The target is a protein-disulfide isomerase from Psychromonas, or possibly one domain of it. The site combines a helix, neighbouring strands and an acidic loop, offering both hydrophobic and charged surface.

Target sequence: MSSELYFIYDSHCPWSYAATPLVVALTEAFPEMELHAWHCANYDGGNSVGFNTIKAVERESDVTFSQEYVRFADSPKNSIISANLLTWVATKQSDKFLPVLEALQHEHFVNGNSLGKKIDFNELAEDLKLSIPNKVFKEELSKDAMFVQSEISDLQAFMGTAAFPALLLVHNDNAVLLNHAQYIGAPESIVADVQKQLQD

Starting nanobody: EVQLVESGGGLVQAGGSLGLSCSASGLTFLKILMGWYRQAPGKQREFVARILSIRSTKYADTVKGRFTISRDNAKNTVYLQMNSLKPEDTAVYYCSSLDADFEKYWGQGTLVTVSS

Co-folded model of the target and the binder:
């Protein structure tokens, strides 16, 4: 019997930030469940998050935003290098993926680090003891990150939604699209509901 | 109505190879998961392989390294390439599909017989 969790996210997305505790809770409760985390690279320097989105996430979840981050909510965001990094970690050092994702989100949303340019990652890479290849720091998607975009596009077309974050639970011959919005206010509550799905 | 039609079954000698295909017809434009199961006489149906719509694959331990699942989304077709076949692989092979409403569909099966 096998179970897998697919997580479509962007590390600069406030809703993805609120959904990450759900992924952590699930991987801790179900250590044999395989995580497939796909960064959708939604921010390329042309888009912003907006104050209304941050306010909505604050109302509906327990995550923290610093005033340093909130002050620049309307500034364009660029998650390209983060997408390259997180894809590389997920592929080459998968046991570090969630710690690295959480660290990037903390740097961005709590410490106010833009994480948009190579220099923004210097201290983080050192603190996490990562030997990051130069291809990660290019201002365009790596080959691996581009392949992930094509996989995301196919899944979104088949599900009939391009919304993210998204959580797809696959267990044997069944799959369920988990409604993350139902759980972000109380992340531990997702564990009981997923336990029921895994018993089928 | 969704119909899954398997083809490619037959008789093959141990060590040989065989390719199965499964075509989906009807209103099955949004297929999230496609897979293969098998049932030997007197045994329960067992998982063989599955492929998510995006080419993420999973295999039963008994077939890893010998079987390969693939799909052609434009043709709504899933394939199972079976190599290094053993008599223990003798079974009726069933195609399965899960659509966007998360409804499960099964084919009628195709018999694979592996002689020693």
């Amino acid at each position: 019997m096998s179970s897998e969790l697919y997580f479509i996210y962007d590390s600069h997305c406030p809703w993805s930030y609120a959904a990450t505790p759900l992924v952590v809770a699930l991987t801790e409760a179900f250590p044999e469940m395989e995580l497939h985390a796909w960064h959708c690279a939604n921010y390329d320097g042309g888009n912003s998050v907006g104050f209304n989105t941050i306010k909505a996430v604050e109302r509906e979840s327990d995550v923290t935003f610093s005033q340093e981050y909130v002050r620049f909510a309307d500034s364009p965001k660029n998650s390209i290098i983060s997408a390259n990094l997180l894809t590389w970690v997920a592929t080459k050092q998968s046991d570090k993926f969630l710690p690295v994702l959480e660290a990037l989100q903390h740097e961005h949303f709590v410490n106010g680090n833009s994480l948009g340019k190579k220099i923004d990652f210097n201290e983080l890479a050192e603190d996490l003891k990562l030997s990051i290849p130069n291809k990660v720091f290019k201002e365009e998607l790596s080959k691996d990150a581009m392949f992930v975009q094509s996989e995301i596009s196919d899944l979104q077309a088949f599900m009939g939604t391009a919304a993210f974050p998204a959580l797809l639970l696959v267990h044997n011959d069944n799959a369920v699209l988990l409604n993350h919005a139902q759980y972000i206010g109380a992340p531990e509550s997702i564990v009981a509901d997923v336990q029921k799905q895994l018993q089928d | 109505e969704v119909q899954l039609v398997e083809s490619g079954g037959g008789l093959v000698q141990a060590g040989g190879s065989l390719g199965l295909s499964c075509s989906a017809s009807g209103l099955t434009f949004l297929k999230i998961l496609m897979g293969w199961y098998r049932q030997a006489p007197g045994k329960q149906r067992e998982f063989v392989a599955r492929i998510l719509s995006i080419r993420s694959t999973k295999y039963a331990d008994t077939v890893k390294g010998r079987f390969t699942i693939s799909r052609d989304n434009a043709k709504n077709t899933v394939y199972l390439q079976m190599n290094s076949l053993k008599p223990e692989d003798t079974a009726v092979y069933y195609c399965s599909s899960l659509d966007a409403d998360f409804e499960k569909y099964w084919g009628q099966g195709t018999l694979v017989t592996v002689s020693s």

Numbering is sequential along each chain, not an antibody scheme, and every swap is in the binder. All structures and effects on binding here are computed, and none is measured.

The first design makes L52→V, I54→F and K58→R in CDR2. L52 rests on target Y6 and L168, I54 grazes target E151 and D154, and K58 forms a salt bridge with target E34. The modelled interface deteriorates against the starting sequence, which remains the baseline. No reliable pose emerges, so the new contacts are unknown, though valine may be too short to cover leucine's patch.

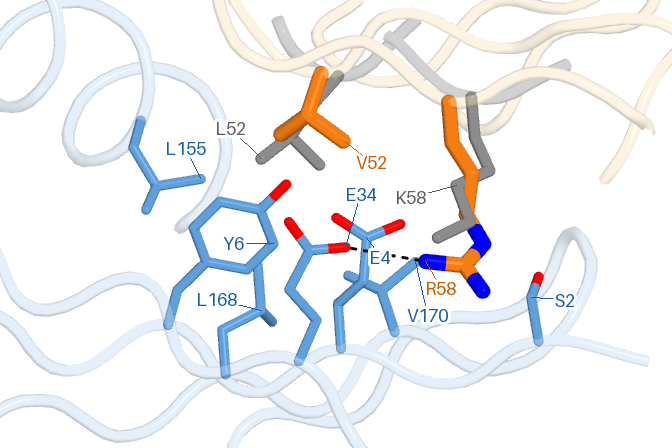
K58→R and L52→V near target Y6, E34 and L168, with old side chains gray, new ones orange and target residues blue. Here and below, any dashes link polar atoms that lie close in one sampled model; the text counts only contacts that most of the models share.

Next is L33→V alone, at a CDR1 position lying against target D173. The modelled interface deteriorates, and the binder cannot be placed with confidence. In this sequence, leucine's extra reach may help seat the target loop.

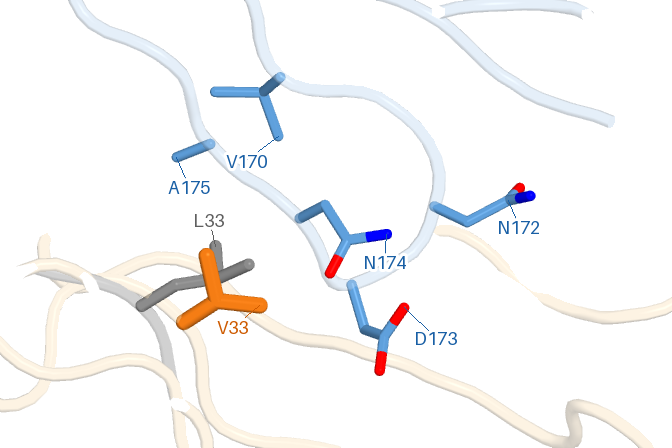
L33→V beside target D173 and N174.

L33→W, S53→G, F102→L and K104→S come together. L33 and CDR3's K104 contact target D173, the lysine through a backbone hydrogen bond. S53 brushes target D154 and F158, while F102 covers target A175, V176 and L177. The result is a poorer modelled interface with no dependable pose. Crowding by tryptophan and lost CDR3 contacts are both plausible causes.

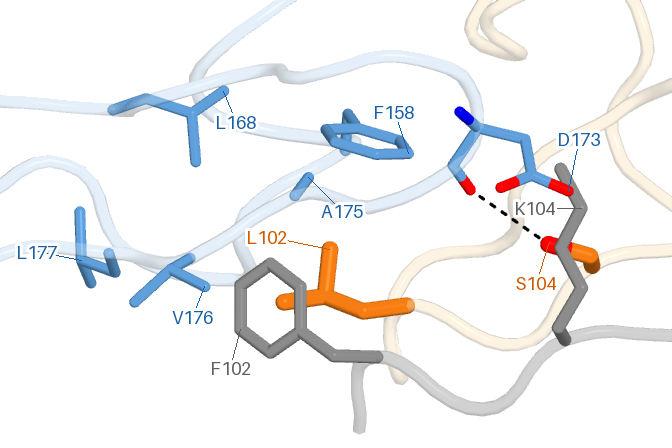
F102→L and K104→S near target D173 and A175 to L177.

K58→L replaces only the lysine paired with target E34. The modelled interface deteriorates and the placement becomes uncertain. Leucine cannot form a salt bridge, which suggests that the charge is useful here.

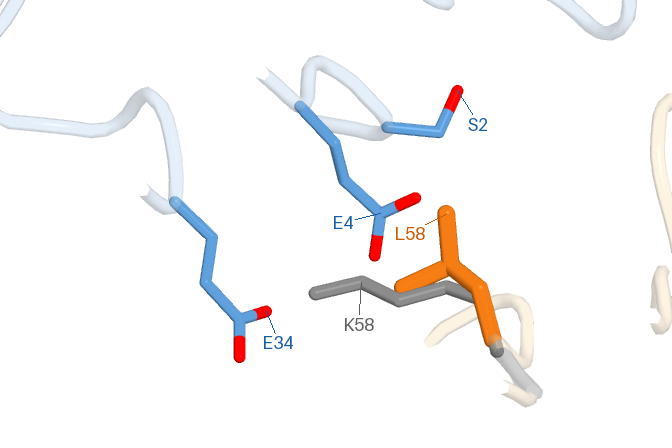
K58→L near target S2, E4 and E34.

The next design combines K31→I, I32→L, S53→G and A100→S across all three CDRs. Each old residue skims target F158, with I32 also near target M159 and S53 near target D154. The modelled interface improves greatly, and this becomes the baseline. L32 now sits against target F158 and S100 against target M159, while I31 and G53 stay peripheral. Binder F47 and R50 gain contact with target N172, and R50 with D173 too, although binder R55 leaves target F147 and K104 loses some packing. A closer fit to the helix probably helps, but no swap can be credited alone.

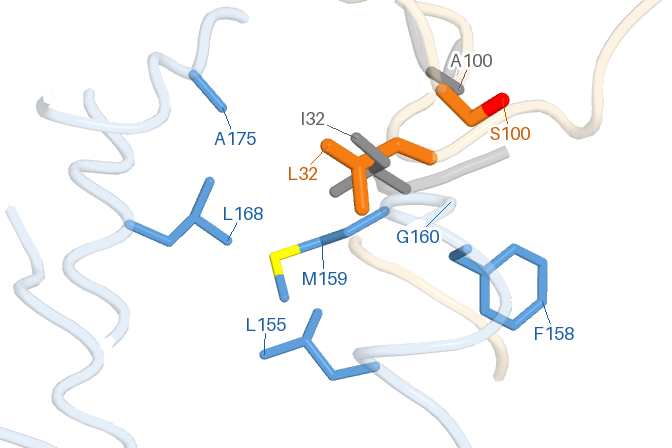
I32→L and A100→S near target F158 and M159.

L30→A, G35→V, R50→S and S100→G follow. L30 contacts target F158, G35 lies at the edge of target D173, and S100 meets target M159. R50 forms a salt bridge with target E4 and lies along N172 and D173. The modelled interface deteriorates sharply, leaving no trustworthy pose. Losing the arginine, which spans strand and loop, is a reasonable suspect.

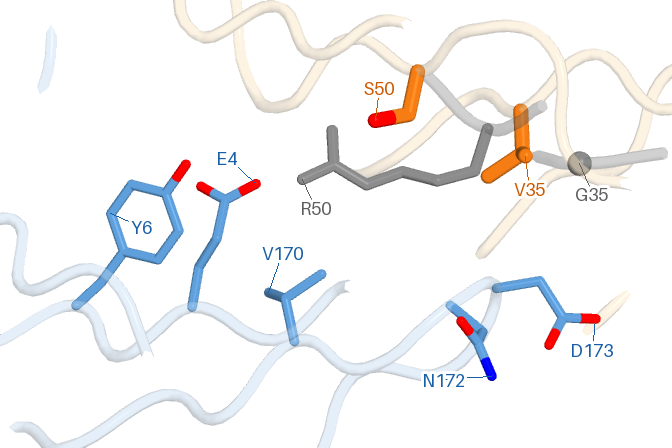
R50→S and G35→V near target E4, N172 and D173.

Another design carries I31→P, L33→T, G35→P and L98→R. I31 grazes target F158, L33 and more faintly G35 touch target D173, and CDR3's L98 rests on target A175. A large deterioration of the modelled interface follows, with the pose unresolved. Proline restricts the backbone and removes a hydrogen bond donor, so these prolines might distort CDR1 and the strand after it.

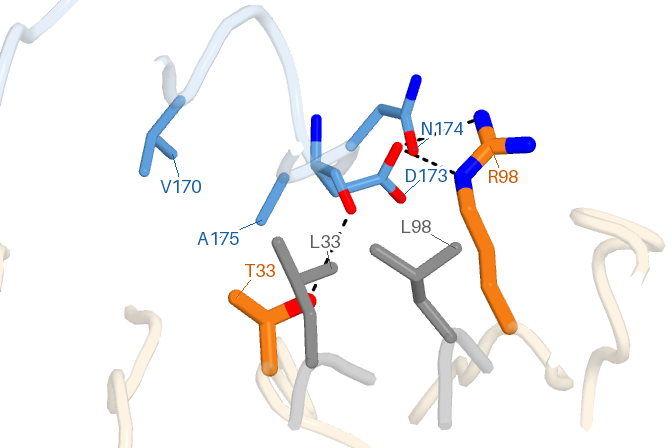
L33→T and L98→R near target D173 and A175.

Then come G53→T, R55→G, S56→N and S100→A. In the baseline, G53 skims target F158, R55 pairs with target E151 and D154, S56 hydrogen bonds to target Y6, and S100 touches target M159. The modelled interface deteriorates badly. Without a credible pose the cause is unclear, though branched threonine may fit poorly where glycine sits.

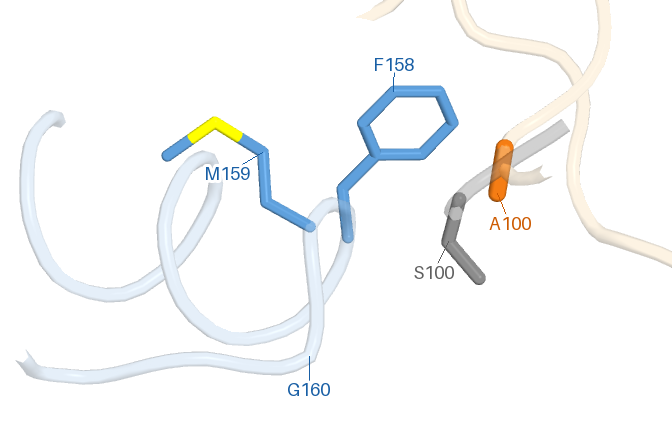
S100→A near target F158, M159 and G160.

G35→P, I54→V, K58→Y and F102→L span the site. G35 is just within reach of target D173, I54 contacts target D154 and F158, K58 engages target E4 and E34, and F102 covers target L168 and A175 to L177. The modelled interface comes out far worse, with no settled placement. Losing a salt bridge, shrinking hydrophobic side chains and constraining the backbone could all contribute.

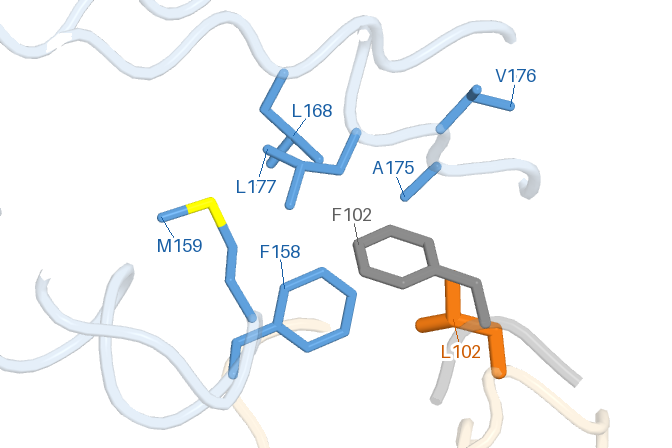
F102→L near target L168 and A175 to L177.

L98→Q changes just the CDR3 leucine lying on target A175. The modelled interface improves, and Q98 joins the baseline. Glutamine keeps that contact and adds a hydrogen bond to the backbone of A175, while binder R50 picks up target V170. The likely lesson is that an exposed strand backbone offers polar partners that an amide can use and leucine cannot.

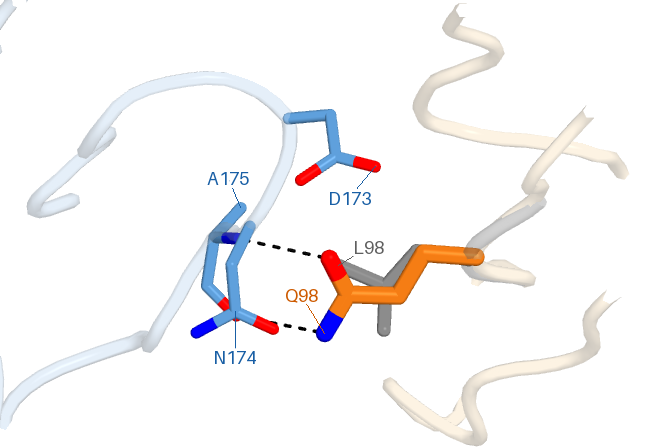
L98→Q beside target D173, N174 and A175.

Next are L52→Q, G53→P and S96→G. L52 nestles among target Y6, L155 and L168, G53 brushes target F158, and S96 hydrogen bonds to target D173. The modelled interface deteriorates steeply and yields no reliable geometry. Glutamine may be too polar for this patch, but the rigid proline and missing serine hydroxyl are also candidates.

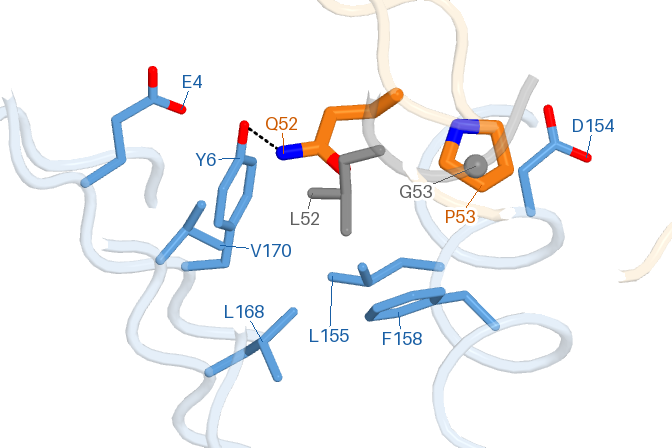
L52→Q and G53→P near target Y6, L155, F158 and L168.

L33→V, G53→A and S56→N alter residues that respectively contact target D173, graze F158 and hydrogen bond to Y6. The modelled interface is essentially unchanged, so the baseline stays. V33 still meets target D173, A53 settles against target F158, and N56 bonds to target E4 and Y6. The gains may be offset by losses elsewhere, including the contact between binder L52 and target L155.

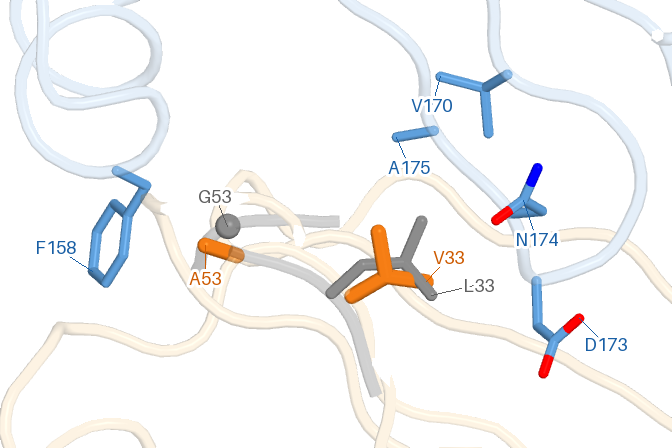
L33→V and G53→A near target F158 and D173.

L33→V then appears alone, shortening the side chain against target D173 in the current baseline. The modelled interface holds about level, and the swap is not kept. Valine preserves the contact, and new hydrogen bonds to target N172 and N174 come with lost packing nearby. The same swap hurts the starting design, so the intervening changes seem to make leucine dispensable.

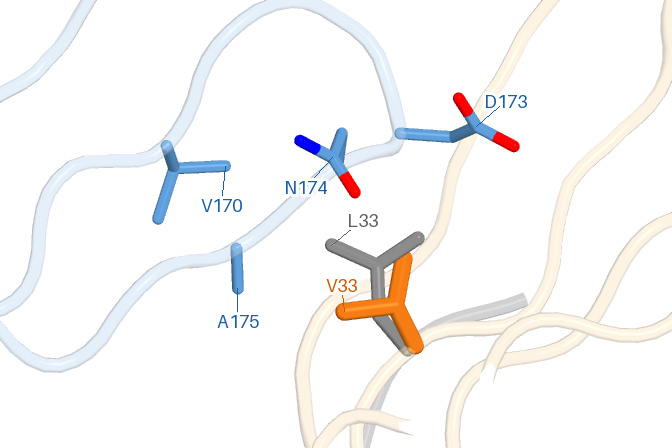
L33→V near target V170 and D173.

I31→M changes a CDR1 residue with only a glancing contact to target F158. The modelled interface deteriorates. Methionine is just as peripheral, and binder Q98 even gains a hydrogen bond to target N174, so the contacts do not explain the result.

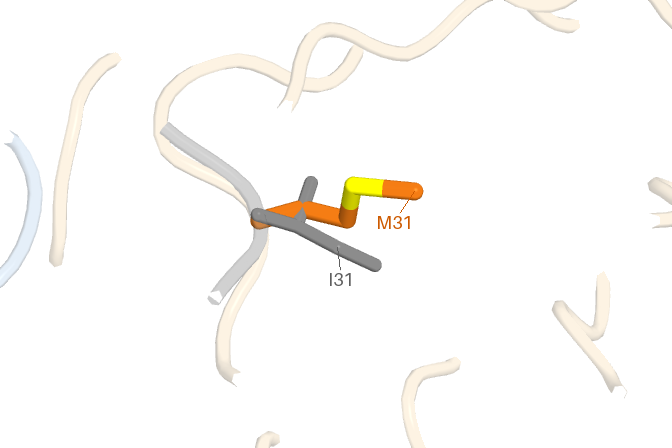
I31→M, with no target residue close enough to draw.

L30→P, L33→V and R55→G are combined next. L30 now only skims target A157, L33 contacts target D173, and R55 forms salt bridges with target E151 and D154. The modelled interface improves, and all three enter the baseline. P30 lies against target F158, V33 keeps target D173, and G55 has no lasting contact. Binder I54 gains target Y6 and L155, and R50 bonds to the backbone of target N172. Since valine alone is neutral, the benefit probably involves proline's fit or glycine letting I54 settle, despite the lost salt bridges.

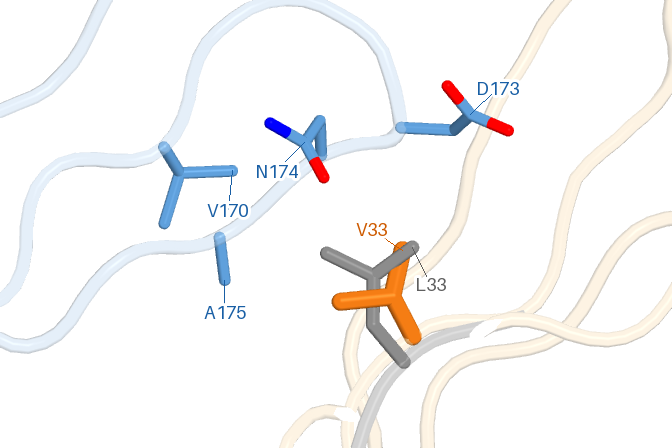
L33→V near target V170, D173 and A175.

V33→I, G53→P, G55→N and S56→N follow. V33 touches target D173, G53 brushes target F158, G55 has no regular partner, and S56 now only grazes target E4 and Y6. The modelled interface deteriorates markedly. Yet I33 extends to target N174 and A175, P53 meets target F158, and N56 bonds to target E4 and Y6. Binder I54 loses target F158, so proline may displace a more useful contact.

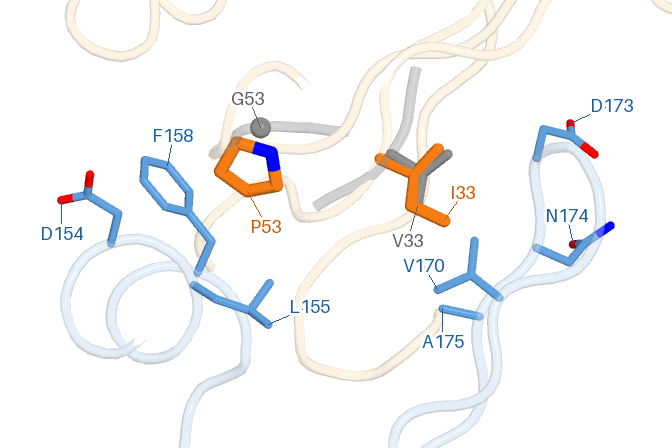
V33→I and G53→P near target F158 and D173 to A175.

Another design makes I31→L, V33→I, G53→P and D101→G. I31 and G53 lightly touch target F158, V33 meets target D173, and D101 has no stable contact. The modelled interface suffers a large deterioration. L31 reaches target A157 and G101 stays free. Binder I33, P53 and F102 press against target F158, while binder P30 and L32 lose it. That rearrangement may be costly. V33→I and G53→P are shared with the previous design, but neither is isolated.

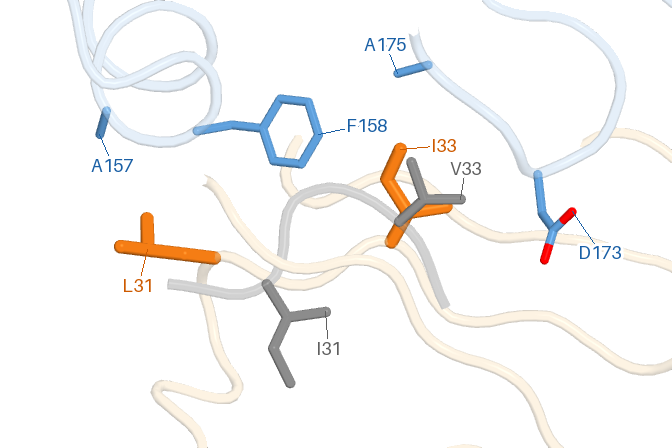
V33→I and I31→L near target A157, F158 and D173.

V33→A, R50→L, G53→F and I54→L come as a set. V33 contacts target D173, R50 links target E4 to N172 and D173, G53 skims target F158, and I54 sits among target Y6, D154, L155 and F158. The modelled interface deteriorates severely, with no convincing pose. Leucine cannot supply arginine's polar bonds, and phenylalanine may crowd the helix.

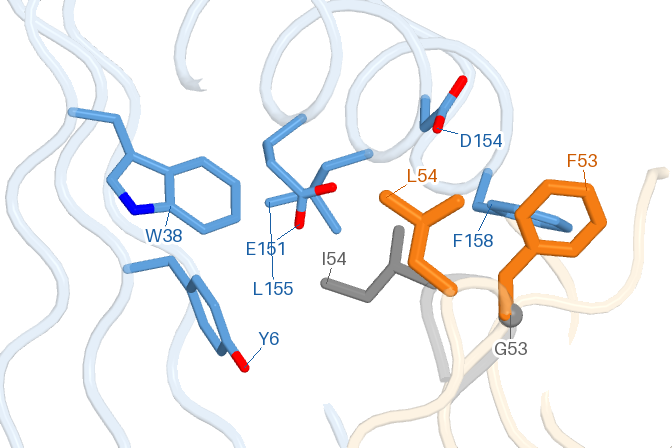
I54→L and G53→F laid onto the baseline pose, near target Y6, D154, L155 and F158.

The best design overall carries L30→P, K31→I, I32→L, L33→V, S53→G, R55→G, L98→Q and A100→S. Its modelled interface is confidently placed and far better than the starting one.

Final sequence: EVQLVESGGGLVQAGGSLGLSCSASGLTFPILVMGWYRQAPGKQREFVARILGIGSTKYADTVKGRFTISRDNAKNTVYLQMNSLKPEDTAVYYCSSQDSDFEKYWGQGTLVTVSS

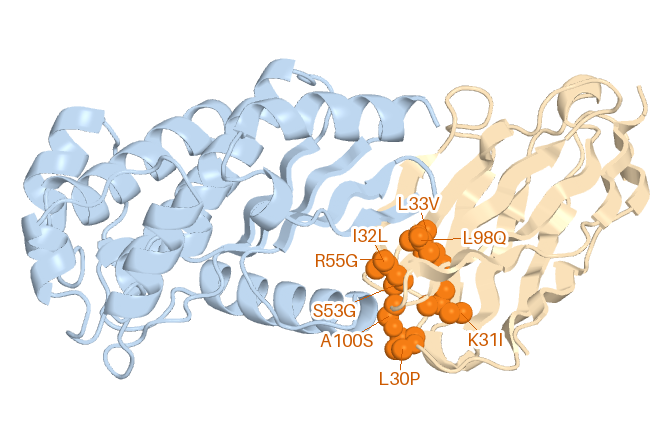
The final complex, with the target pale blue, the binder pale orange and changed side chains as orange spheres.

For this target, the predictions favor hydrophobic cover over the helix and strands: binder P30, L32 and I54 around target F158, L52 and I54 against target Y6, and an aromatic F102 across target L168 and A175 to L177. They favor basic side chains at the acidic positions, with binder R50 facing target E4, K58 facing E34 and K104 facing D173. Polar groups complete the fit, as binder Y37 and S96 hydrogen bond to target D173, Q98 bonds to the backbone of target A175, and small S100 sits against target M159.

The predictions argue against removing the charge at binder position 58 or placing methionine at 31. Designs that replace R50, shrink F102, enlarge G35 or put anything larger than alanine at 53 also fare poorly, although those swaps always come with others. Extra contacts are no guarantee of better predicted binding, particularly when they displace binder residues already seated on target F158.